Nanobody design against a MaoC-like domain-containing protein

The surface covered by this nanobody consisted of several beta strands and the neighbouring loops of a MaoC-like domain-containing protein from Bhargavaea. The strands presented a nonpolar patch of methionine, proline and leucine, bordered by a glutamine and a glutamate. Beside them, a proline-aspartate-glycine loop offered both a surface to rest against and backbone groups available for hydrogen bonding.

Target sequence: MTMQQLMIPVTVTSRQIEEYGHASGDLNPLHMDPEAAKKEGYRDQIVHGLLMMGICWSRITETLGQKPERLSAKFKDIVYPDEQLLLELEVSSDGEGTGSLTGPDGTVKVALEFGHKGGNP

Starting nanobody (VHH, 119 residues): QVQLVESGGGLVQAGGTLKLSCAASGSISSFKIMAWYRQAPGKQRELVASITRLDYTFYADSVKGRFTISKDNAENTLYLRMNSLKPEDTAVYYCKAQRERGDGSIDYWGQGTQVTVSS

Predicted complex (target, then binder):
Amino acid sequence: MTMQQLMIPVTVTSRQIEEYGHASGDLNPLHMDPEAAKKEGYRDQIVHGLLMMGICWSRITETLGQKPERLSAKFKDIVYPDEQLLLELEVSSDGEGTGSLTGPDGTVKVALEFGHKGGNP
Amino acid sequence: QVQLVESGGGLVQAGGTLKLSCAASGSISSFKIMAWYRQAPGKQRELVASITRLDYTFYADSVKGRFTISKDNAENTLYLRMNSLKPEDTAVYYCKAQRERGDGSIDYWGQGTQVTVSS
Repeated sequence: MTMQQLMIPVTVTSRQIEEYGHASGDLNPLHMDPEAAKKEGYRDQIVHGLLMMGICWSRITETLGQKPERLSAKFKDIVYPDEQLLLELEVSSDGEGTGSLTGPDGTVKVALEFGHKGGNP
Repeated sequence: QVQLVESGGGLVQAGGTLKLSCAASGSISSFKIMAWYRQAPGKQRELVASITRLDYTFYADSVKGRFTISKDNAENTLYLRMNSLKPEDTAVYYCKAQRERGDGSIDYWGQGTQVTVSS
């Protein structure tokens, strides 16, 4: 099985967070209000986990040429607006794969598994 | 384990150029990411630049356009070319290499090299 490796730059802006919050209905102040997030100990507002998953899904779909039938994510660290992230993908010829969304220092923010077959490992 | 040894630091006047080297005791081609950090007196250590196994690079805004990170897999060496140096660049510069291990990572750090930029 031959594995292809790809690296895709990703950045999420405050505008994208605002648009996602209103479209999804997830208006939690931690995402929508930087000052509310700072009172809870974060350095800025934080990106929705599902927004990150959606962005990763879109990039994986572009890579495969079709939506994967499954995508799972583990959220390992907080993503802030304007962080320069890197989506690293390992994809087999049959469309099965793994990925990670990492910061410039190598910290993993989101770990991903995807493919065409459903079911538990 | 892997040892990292920085060299190339020194005293230079503002506007000058330095090239830092980080020699690894083993192969660097397998590291997920290598990076340069710096720490000025009384400040936290900060990421300056990084380069991935597939040569994707990142630069901190404060150095973008002035610094260039590169590596030479045959010589097992990471480089940082620093042009147009400013007094604000004065710091101890550290080399880091990161290897994947399970679903985590292992970091290797050098001991640092001093860069001093006089006005």

All structures and binding outcomes described here were predictions, with no experimental measurements behind them. Residues were numbered sequentially along each chain, without an antibody numbering scheme.

In the starting model, the binder's CDR2 lay across the nonpolar patch, with Leu54 against target Gln5 and Met7, Tyr56 against target Pro9 and Leu86, and Phe58 against target Gln84 and Pro104. At the target loop, binder Ile33 in CDR1 rested on Gly106, and the binder's framework residue Leu47 on Pro104 and Asp105. Binder Ser50 and Lys96 hydrogen-bonded to the backbone of target Pro104 and Asp105, respectively. In CDR3, binder Glu100 sat near another negative charge, target Glu88.

Each round made one or more replacements in the best nanobody so far, called the parent, and was judged against it.

Round 1. Threonine in place of Ile33, in CDR1, made the modelled interaction weaker, and the parent was kept. Isoleucine had rested on target Gly106, whereas the variant could not be placed reliably on the target. Threonine is branched like isoleucine but is shorter and carries a hydroxyl, so it may have offered the loop too little nonpolar surface.

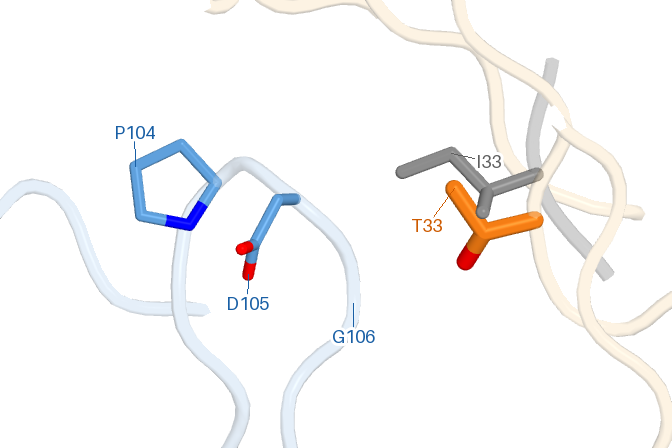
Threonine in place of binder Ile33 near target Pro104, Asp105 and Gly106, with the old side chain in gray, the new one in orange and the target residues in blue. These views use one predicted model apiece and draw its polar contacts as dashes; the description keeps to bonds found in a majority of the models.

Round 2. With glycine in place of Ser50, in CDR2, computed binding went down sharply. The serine had formed a hydrogen bond to the backbone of target Pro104, and no dependable binding arrangement emerged for the variant. Glycine has no side chain to supply such a bond and also makes the backbone more flexible, either of which could have contributed.

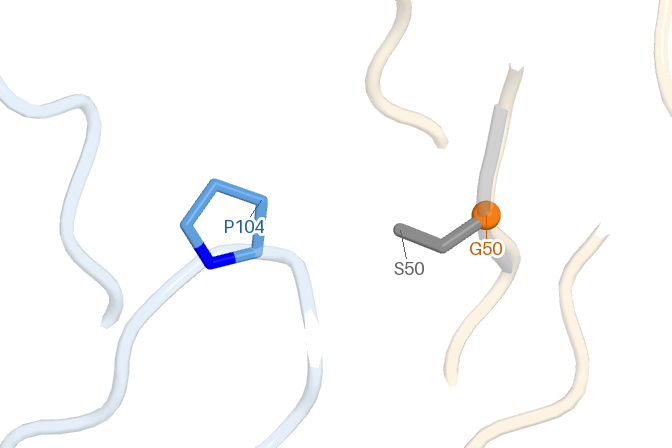
Glycine in place of binder Ser50, overlaid on the parent's pose beside target Pro104.

Round 3. The variant with serine in place of Lys32, in CDR1, was predicted to bind much more weakly. Lysine had only grazed target Glu88, Thr102, Gly106 and Val108, and the variant's position was uncertain, so direct contacts did not account for so large a loss. A long, positively charged side chain may have mattered through its attraction to Glu88, which does not require close packing.

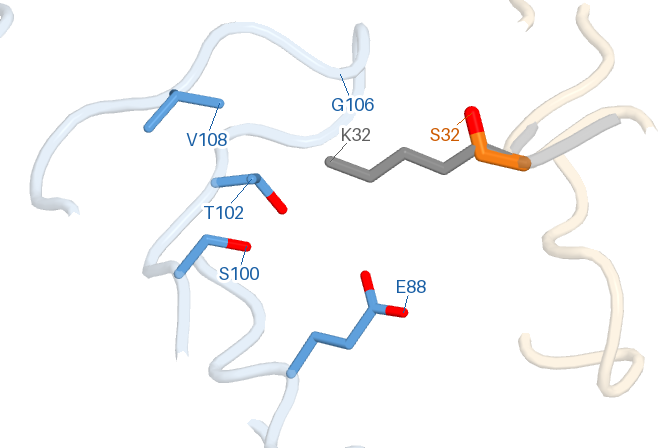
Serine in place of binder Lys32, overlaid on the parent's pose with target Glu88, Thr102, Gly106 and Val108.

Round 4. Leucine in place of Ile33, alanine in place of Phe58 and isoleucine in place of Asp103, one in each CDR, were together predicted to be very harmful. In the parent, Ile33 had met target Gly106, Phe58 had covered target Gln84 and Pro104, and Asp103 had made glancing contact with target Lys76. The variant gave no trustworthy model of the complex. Losing the aromatic ring was a plausible cost, as was losing a negative charge near a lysine, but this round could not separate the replacements.

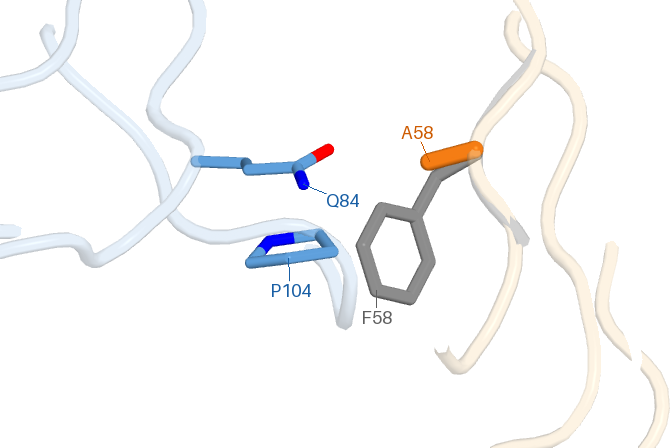
Alanine in place of binder Phe58, overlaid on the parent's pose with target Gln84 and Pro104.

Round 5. Valine in place of Ile33 brought computed binding down. The parent's contact with target Gly106 could not be followed in the variant, whose placement was unclear. Valine is nonpolar and one carbon smaller than isoleucine. Taken with the threonine result, this suggested that shortening the side chain was costly even without an added hydroxyl.

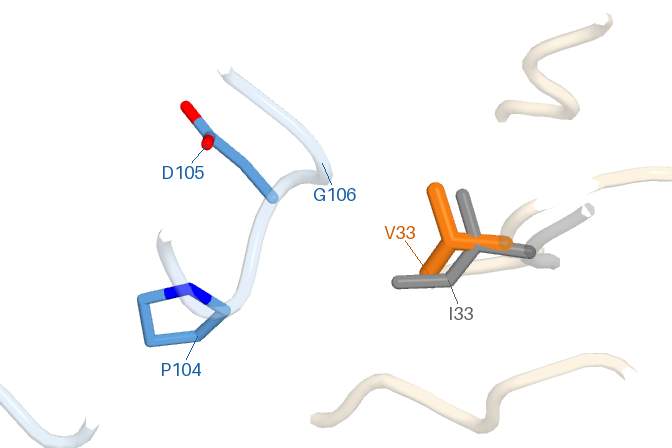
Valine in place of binder Ile33, beside target Pro104, Asp105 and Gly106.

Round 6. With serine in place of Tyr56, in CDR2, the modelled interaction got much weaker. The tyrosine ring had lain on target Pro9 and Leu86, and the variant had no well-defined position on the target. A small polar side chain probably could not cover these nonpolar strand residues as a broad ring did.

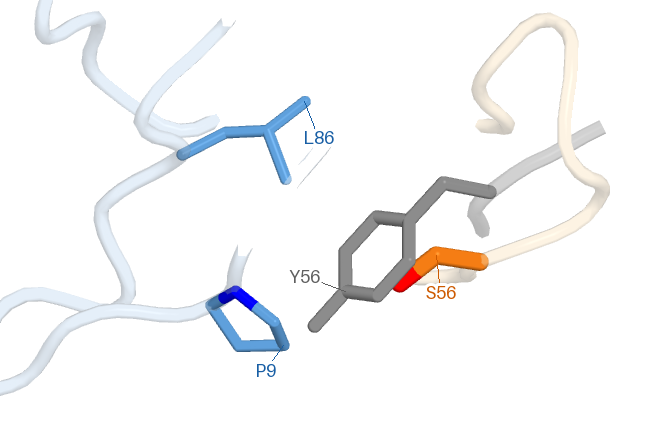
Serine in place of binder Tyr56, with target Pro9 and Leu86.

Round 7. Asparagine in place of Ser50 was predicted to be very harmful. Whether anything replaced serine's hydrogen bond to the backbone of target Pro104 was unknown, because the new complex was too uncertain to interpret. Asparagine can also donate hydrogen bonds, but its amide is larger and reaches farther than a serine hydroxyl. Polarity alone was apparently not enough here.

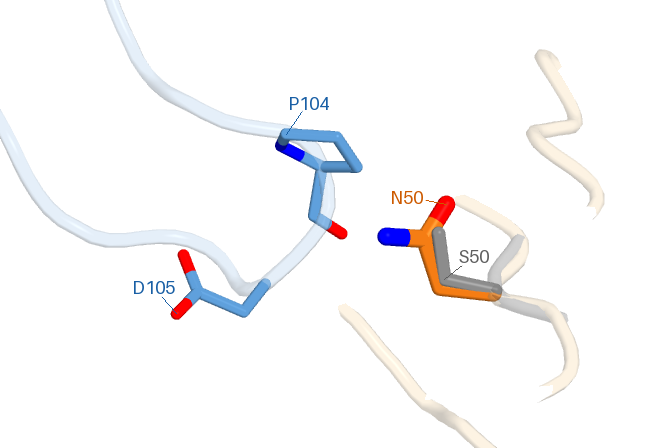
Asparagine in place of binder Ser50, superimposed on the parent's pose with target Pro104 and Asp105.

Round 8. With leucine in place of Thr52, in CDR2, the nanobody was predicted to bind far more weakly. Threonine had only brushed target Met7 and Leu86. Those nonpolar neighbours might seem suited to leucine, yet the variant could not be positioned with any certainty, and the contacts left the loss unexplained. Threonine's compact shape or hydroxyl may have helped maintain the shape of CDR2.

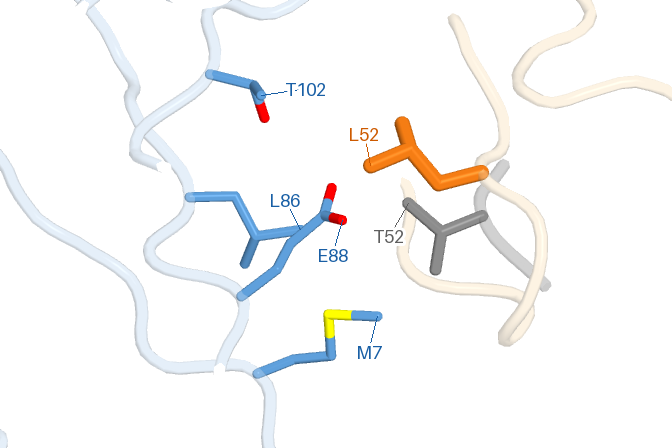
Leucine in place of binder Thr52, among target Met7, Leu86, Glu88 and Thr102.

Round 9. Leucine in place of Ile33 made the modelled interaction stronger, and this variant became the parent. Where isoleucine had rested on target Gly106, leucine lay against target Asp105. CDR3 also gained contacts: binder Gln98 settled against target Gly106, and binder Asp103 formed a salt bridge with target Lys74. Leucine has the same volume as isoleucine but branches farther from the backbone, which may have allowed a better fit around the target loop. The result also suggested that the loss in round 4 depended on one or both of the accompanying replacements.

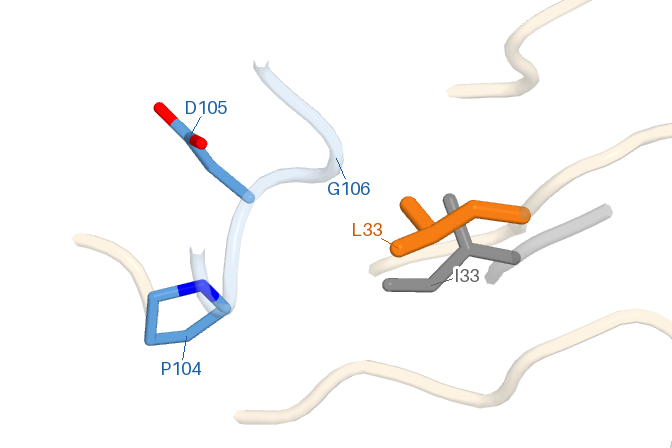
Leucine in place of binder Ile33, beside target Pro104, Asp105 and Gly106.

Round 10. With tryptophan in place of Phe58, in CDR2, computed binding went up, and the replacement was carried forward alongside Leu33. Tryptophan preserved phenylalanine's contacts with target Gln84 and Pro104 and added a hydrogen bond to Gln84. Its indole combines a broad aromatic face with an NH donor, which probably suited a spot where a proline ring adjoined a polar amide.

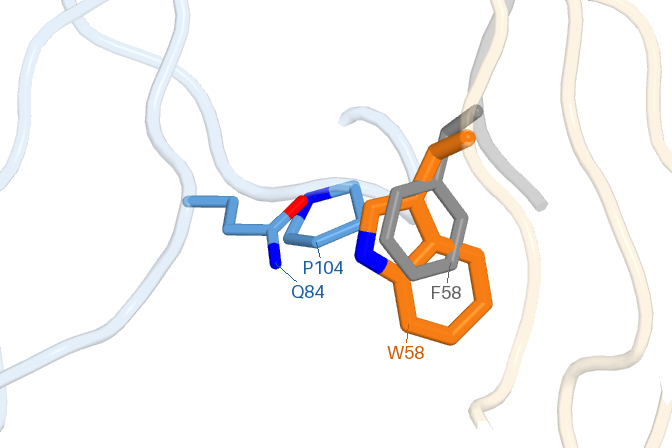
Tryptophan in place of binder Phe58, with target Gln84 and Pro104.

Round 11. Arginine in place of Lys32 was predicted to be helpful and was retained in the parent. By this stage the lysine had been hydrogen-bonding to the backbone of target Gly106. Arginine lay against target Glu88 and formed a salt bridge with it, while binder Gln98 gained a hydrogen bond to the Gly106 backbone. Since the charge was unchanged, the gain probably came from arginine's longer reach and its flat guanidinium group, which pairs well with a carboxylate.

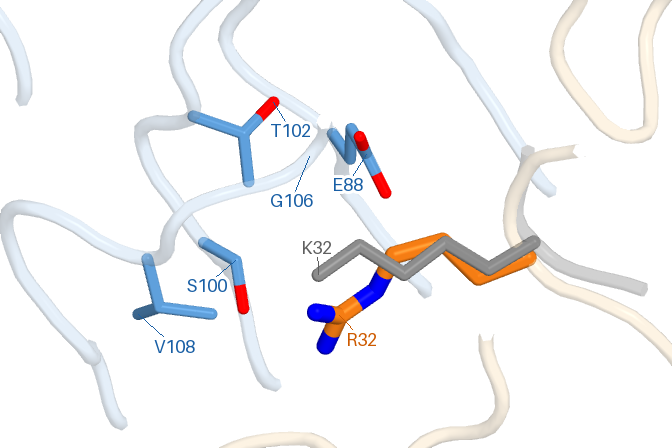
Arginine in place of binder Lys32, with target Glu88, Thr102, Gly106 and Val108.

Round 12. Methionine in place of Ser50, aspartate in place of Leu54 and alanine in place of Ser105 together made the modelled interaction far weaker. In the parent, Ser50 had bonded to the backbone of target Pro104, Leu54 had lain along target Gln5, Leu6 and Met7, and Ser105 in CDR3 had just reached target Gly106. No reliable contacts could be assigned to the variant. Removing the hydroxyl at position 50 and bringing a charge to a largely nonpolar contact were both possible causes, but their shares were unknown.

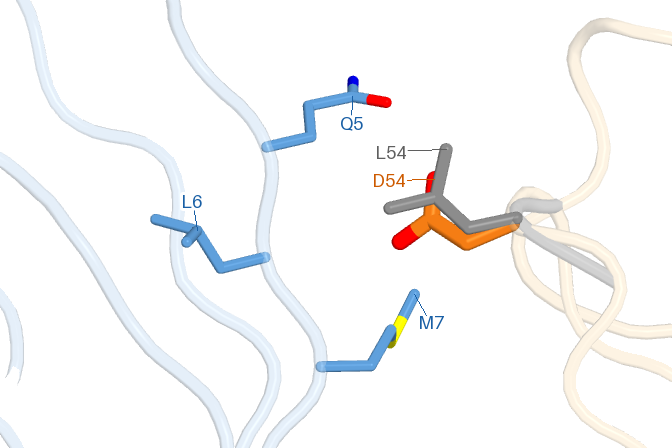
Aspartate in place of binder Leu54, overlaid on the parent's pose with target Gln5, Leu6 and Met7.

Round 13. With isoleucine in place of Ser50, computed binding went down steeply. Isoleucine's side chain could not reproduce the hydrogen bond to the backbone of target Pro104, and the variant found no convincing position. Its branched bulk may also have crowded the target loop.

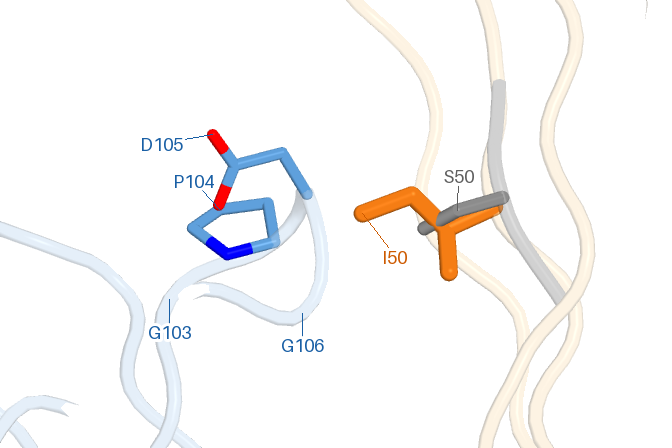
Isoleucine in place of binder Ser50, superimposed on the parent's pose with target Gly103, Pro104, Asp105 and Gly106.

Round 14. The variant with tyrosine in place of Arg32, leucine in place of Ser50 and glutamate in place of Leu54 was predicted to bind much more weakly. The original side chains had supplied the salt bridge to target Glu88, the hydrogen bond to target Pro104 and the packing along target Gln5 to Met7, respectively. The new arrangement remained unresolved. Each replacement changed the chemistry of an existing contact, so none could be singled out.

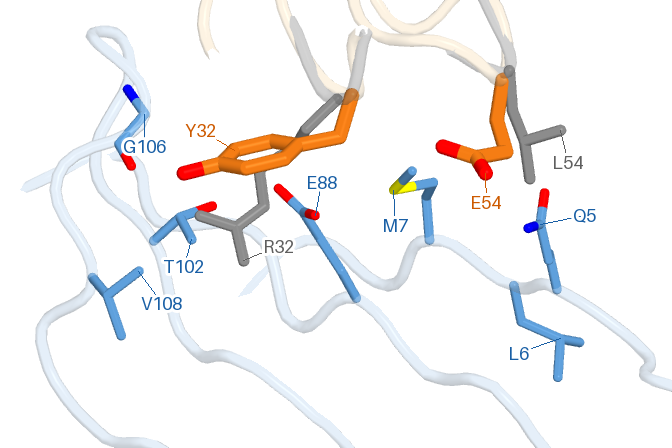
Tyrosine in place of binder Arg32 and glutamate in place of binder Leu54, overlaid on the parent's pose with target residues including Gln5, Met7, Glu88 and Gly106.

Round 15. Methionine in place of Ser50, this time alone, was predicted to be very harmful. The hydroxyl that had bonded to the backbone of target Pro104 was again absent, and the binder's placement was again doubtful. This replacement was thus enough for a large loss without its companions from round 12. Even a flexible side chain seemed unable to stand in for a small, well-placed hydrogen-bond donor.

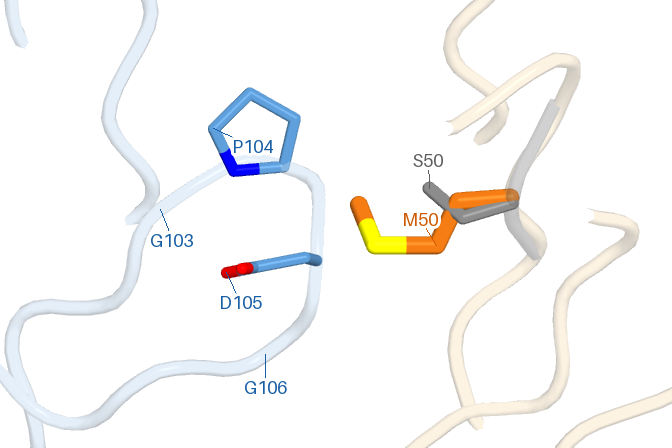
Methionine in place of binder Ser50, superimposed on the parent's pose with target Gly103, Pro104, Asp105 and Gly106.

Round 16. With glycine in place of Arg32, the modelled interaction got far weaker. The side chain that had leaned on target Glu88 and paired with its charge was gone, and no credible complex was obtained. Along with the earlier serine replacement, this pointed to a need for a long, positive side chain at position 32, although length and charge were not tested separately.

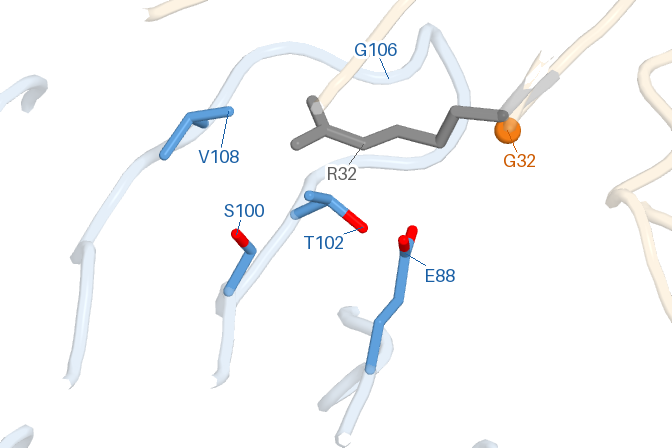
Glycine in place of binder Arg32, overlaid on the parent's pose with target Glu88, Thr102, Gly106 and Val108.

Round 17. With asparagine in place of Arg53, phenylalanine in place of Tyr56 and lysine in place of Glu100, the nanobody was predicted to bind more tightly, and all three passed into the parent. In CDR2, Arg53 had scarcely reached target Gln5, whereas asparagine hydrogen-bonded to it. Phenylalanine kept tyrosine's contacts with target Pro9 and Leu86 and also met Met7, suggesting that the ring mattered more than the hydroxyl. In CDR3, Glu100 had lacked a consistent partner, whereas lysine formed a salt bridge with target Glu90, a charge reversal that plausibly suited this acidic stretch. Binder Arg32 lost its close packing against target Glu88 but kept the salt bridge. The gain could be credited only to the set as a whole.

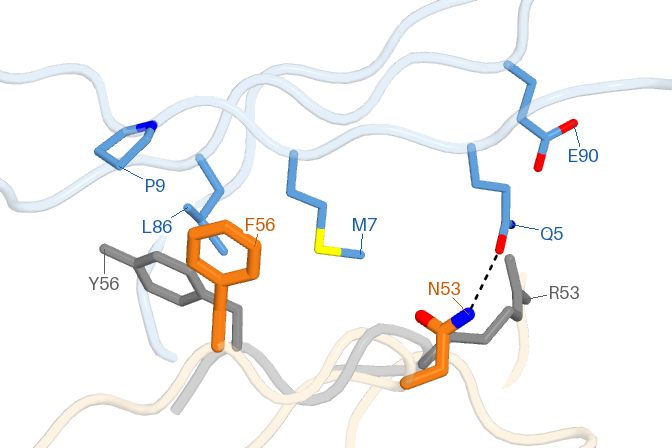
Phenylalanine in place of binder Tyr56 and asparagine in place of binder Arg53, with target Gln5, Met7, Pro9, Leu86 and Glu90.

Round 18. Phenylalanine in place of Thr52 brought computed binding down, and the parent was kept. Threonine had by now been resting on target Met7, while the new ring lay against target Leu86, Glu88 and Pro104. Nearby, binder Asn53 lost its hydrogen bond to target Gln5, and binder Leu54 lost contact with target Leu6. The ring appeared to win its own contacts by shifting its CDR2 neighbours away from their strand. Size alone did not explain this position, since the smaller leucine had cost more, albeit in a different parent.

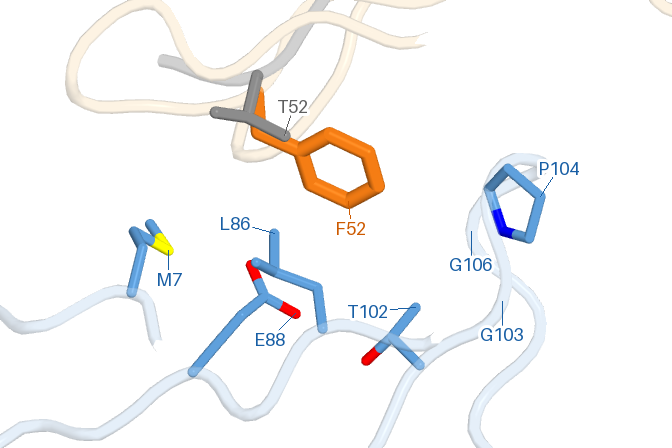
Phenylalanine in place of binder Thr52, with target residues including Met7, Leu86, Glu88 and Pro104.

The best design overall came from round 17: QVQLVESGGGLVQAGGTLKLSCAASGSISSFRLMAWYRQAPGKQRELVASITNLDFTWYADSVKGRFTISKDNAENTLYLRMNSLKPEDTAVYYCKAQRKRGDGSIDYWGQGTQVTVSS

It differed from the starting nanobody in carrying Arg32, Leu33, Asn53, Phe56, Trp58 and Lys100. It was predicted to bind far more tightly than the start, and its interface was modelled with confidence.

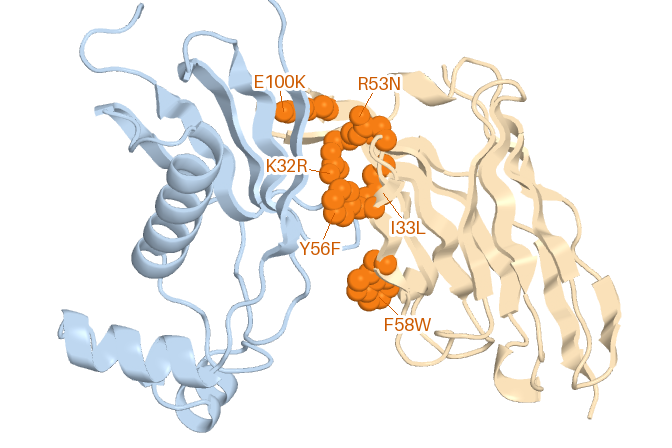
The whole final complex, with the target in pale blue, the binder in pale orange and the side chains that differed from the start as orange spheres.

At the target's Pro104 to Gly106 loop, the predictions favored a close fit with hydrogen bonds to the backbone. Binder Ser50 was the clearest requirement, as glycine, asparagine, isoleucine and methionine were each predicted to be very harmful there. At binder position 33, leucine was preferred to isoleucine, and both to the shorter valine and threonine. At position 58, tryptophan provided a ring over target Pro104 and a hydrogen bond to target Gln84. Binder Leu47, Lys96 and Gln98 also held the loop but were never varied.

Over the strand patch of target Met7, Pro9 and Leu86, the predictions favored an aromatic ring at binder position 56 and a compact threonine at 52. Nonpolar Leu54 and hydrogen-bonding Asn53 extended the binder's contact to target Gln5, although these positions were changed only in combinations.

Around the charged residues, the favored design offered opposite charges: binder Arg32 for target Glu88, binder Lys100 for target Glu90, and binder Asp103 for target Lys74 and Lys76. Of these, only position 32 was tested alone. The changes to avoid, according to the predictions, were replacing binder Ser50, putting a small neutral residue at 32, shortening 33, removing the ring at 56, and putting a large nonpolar side chain at 52.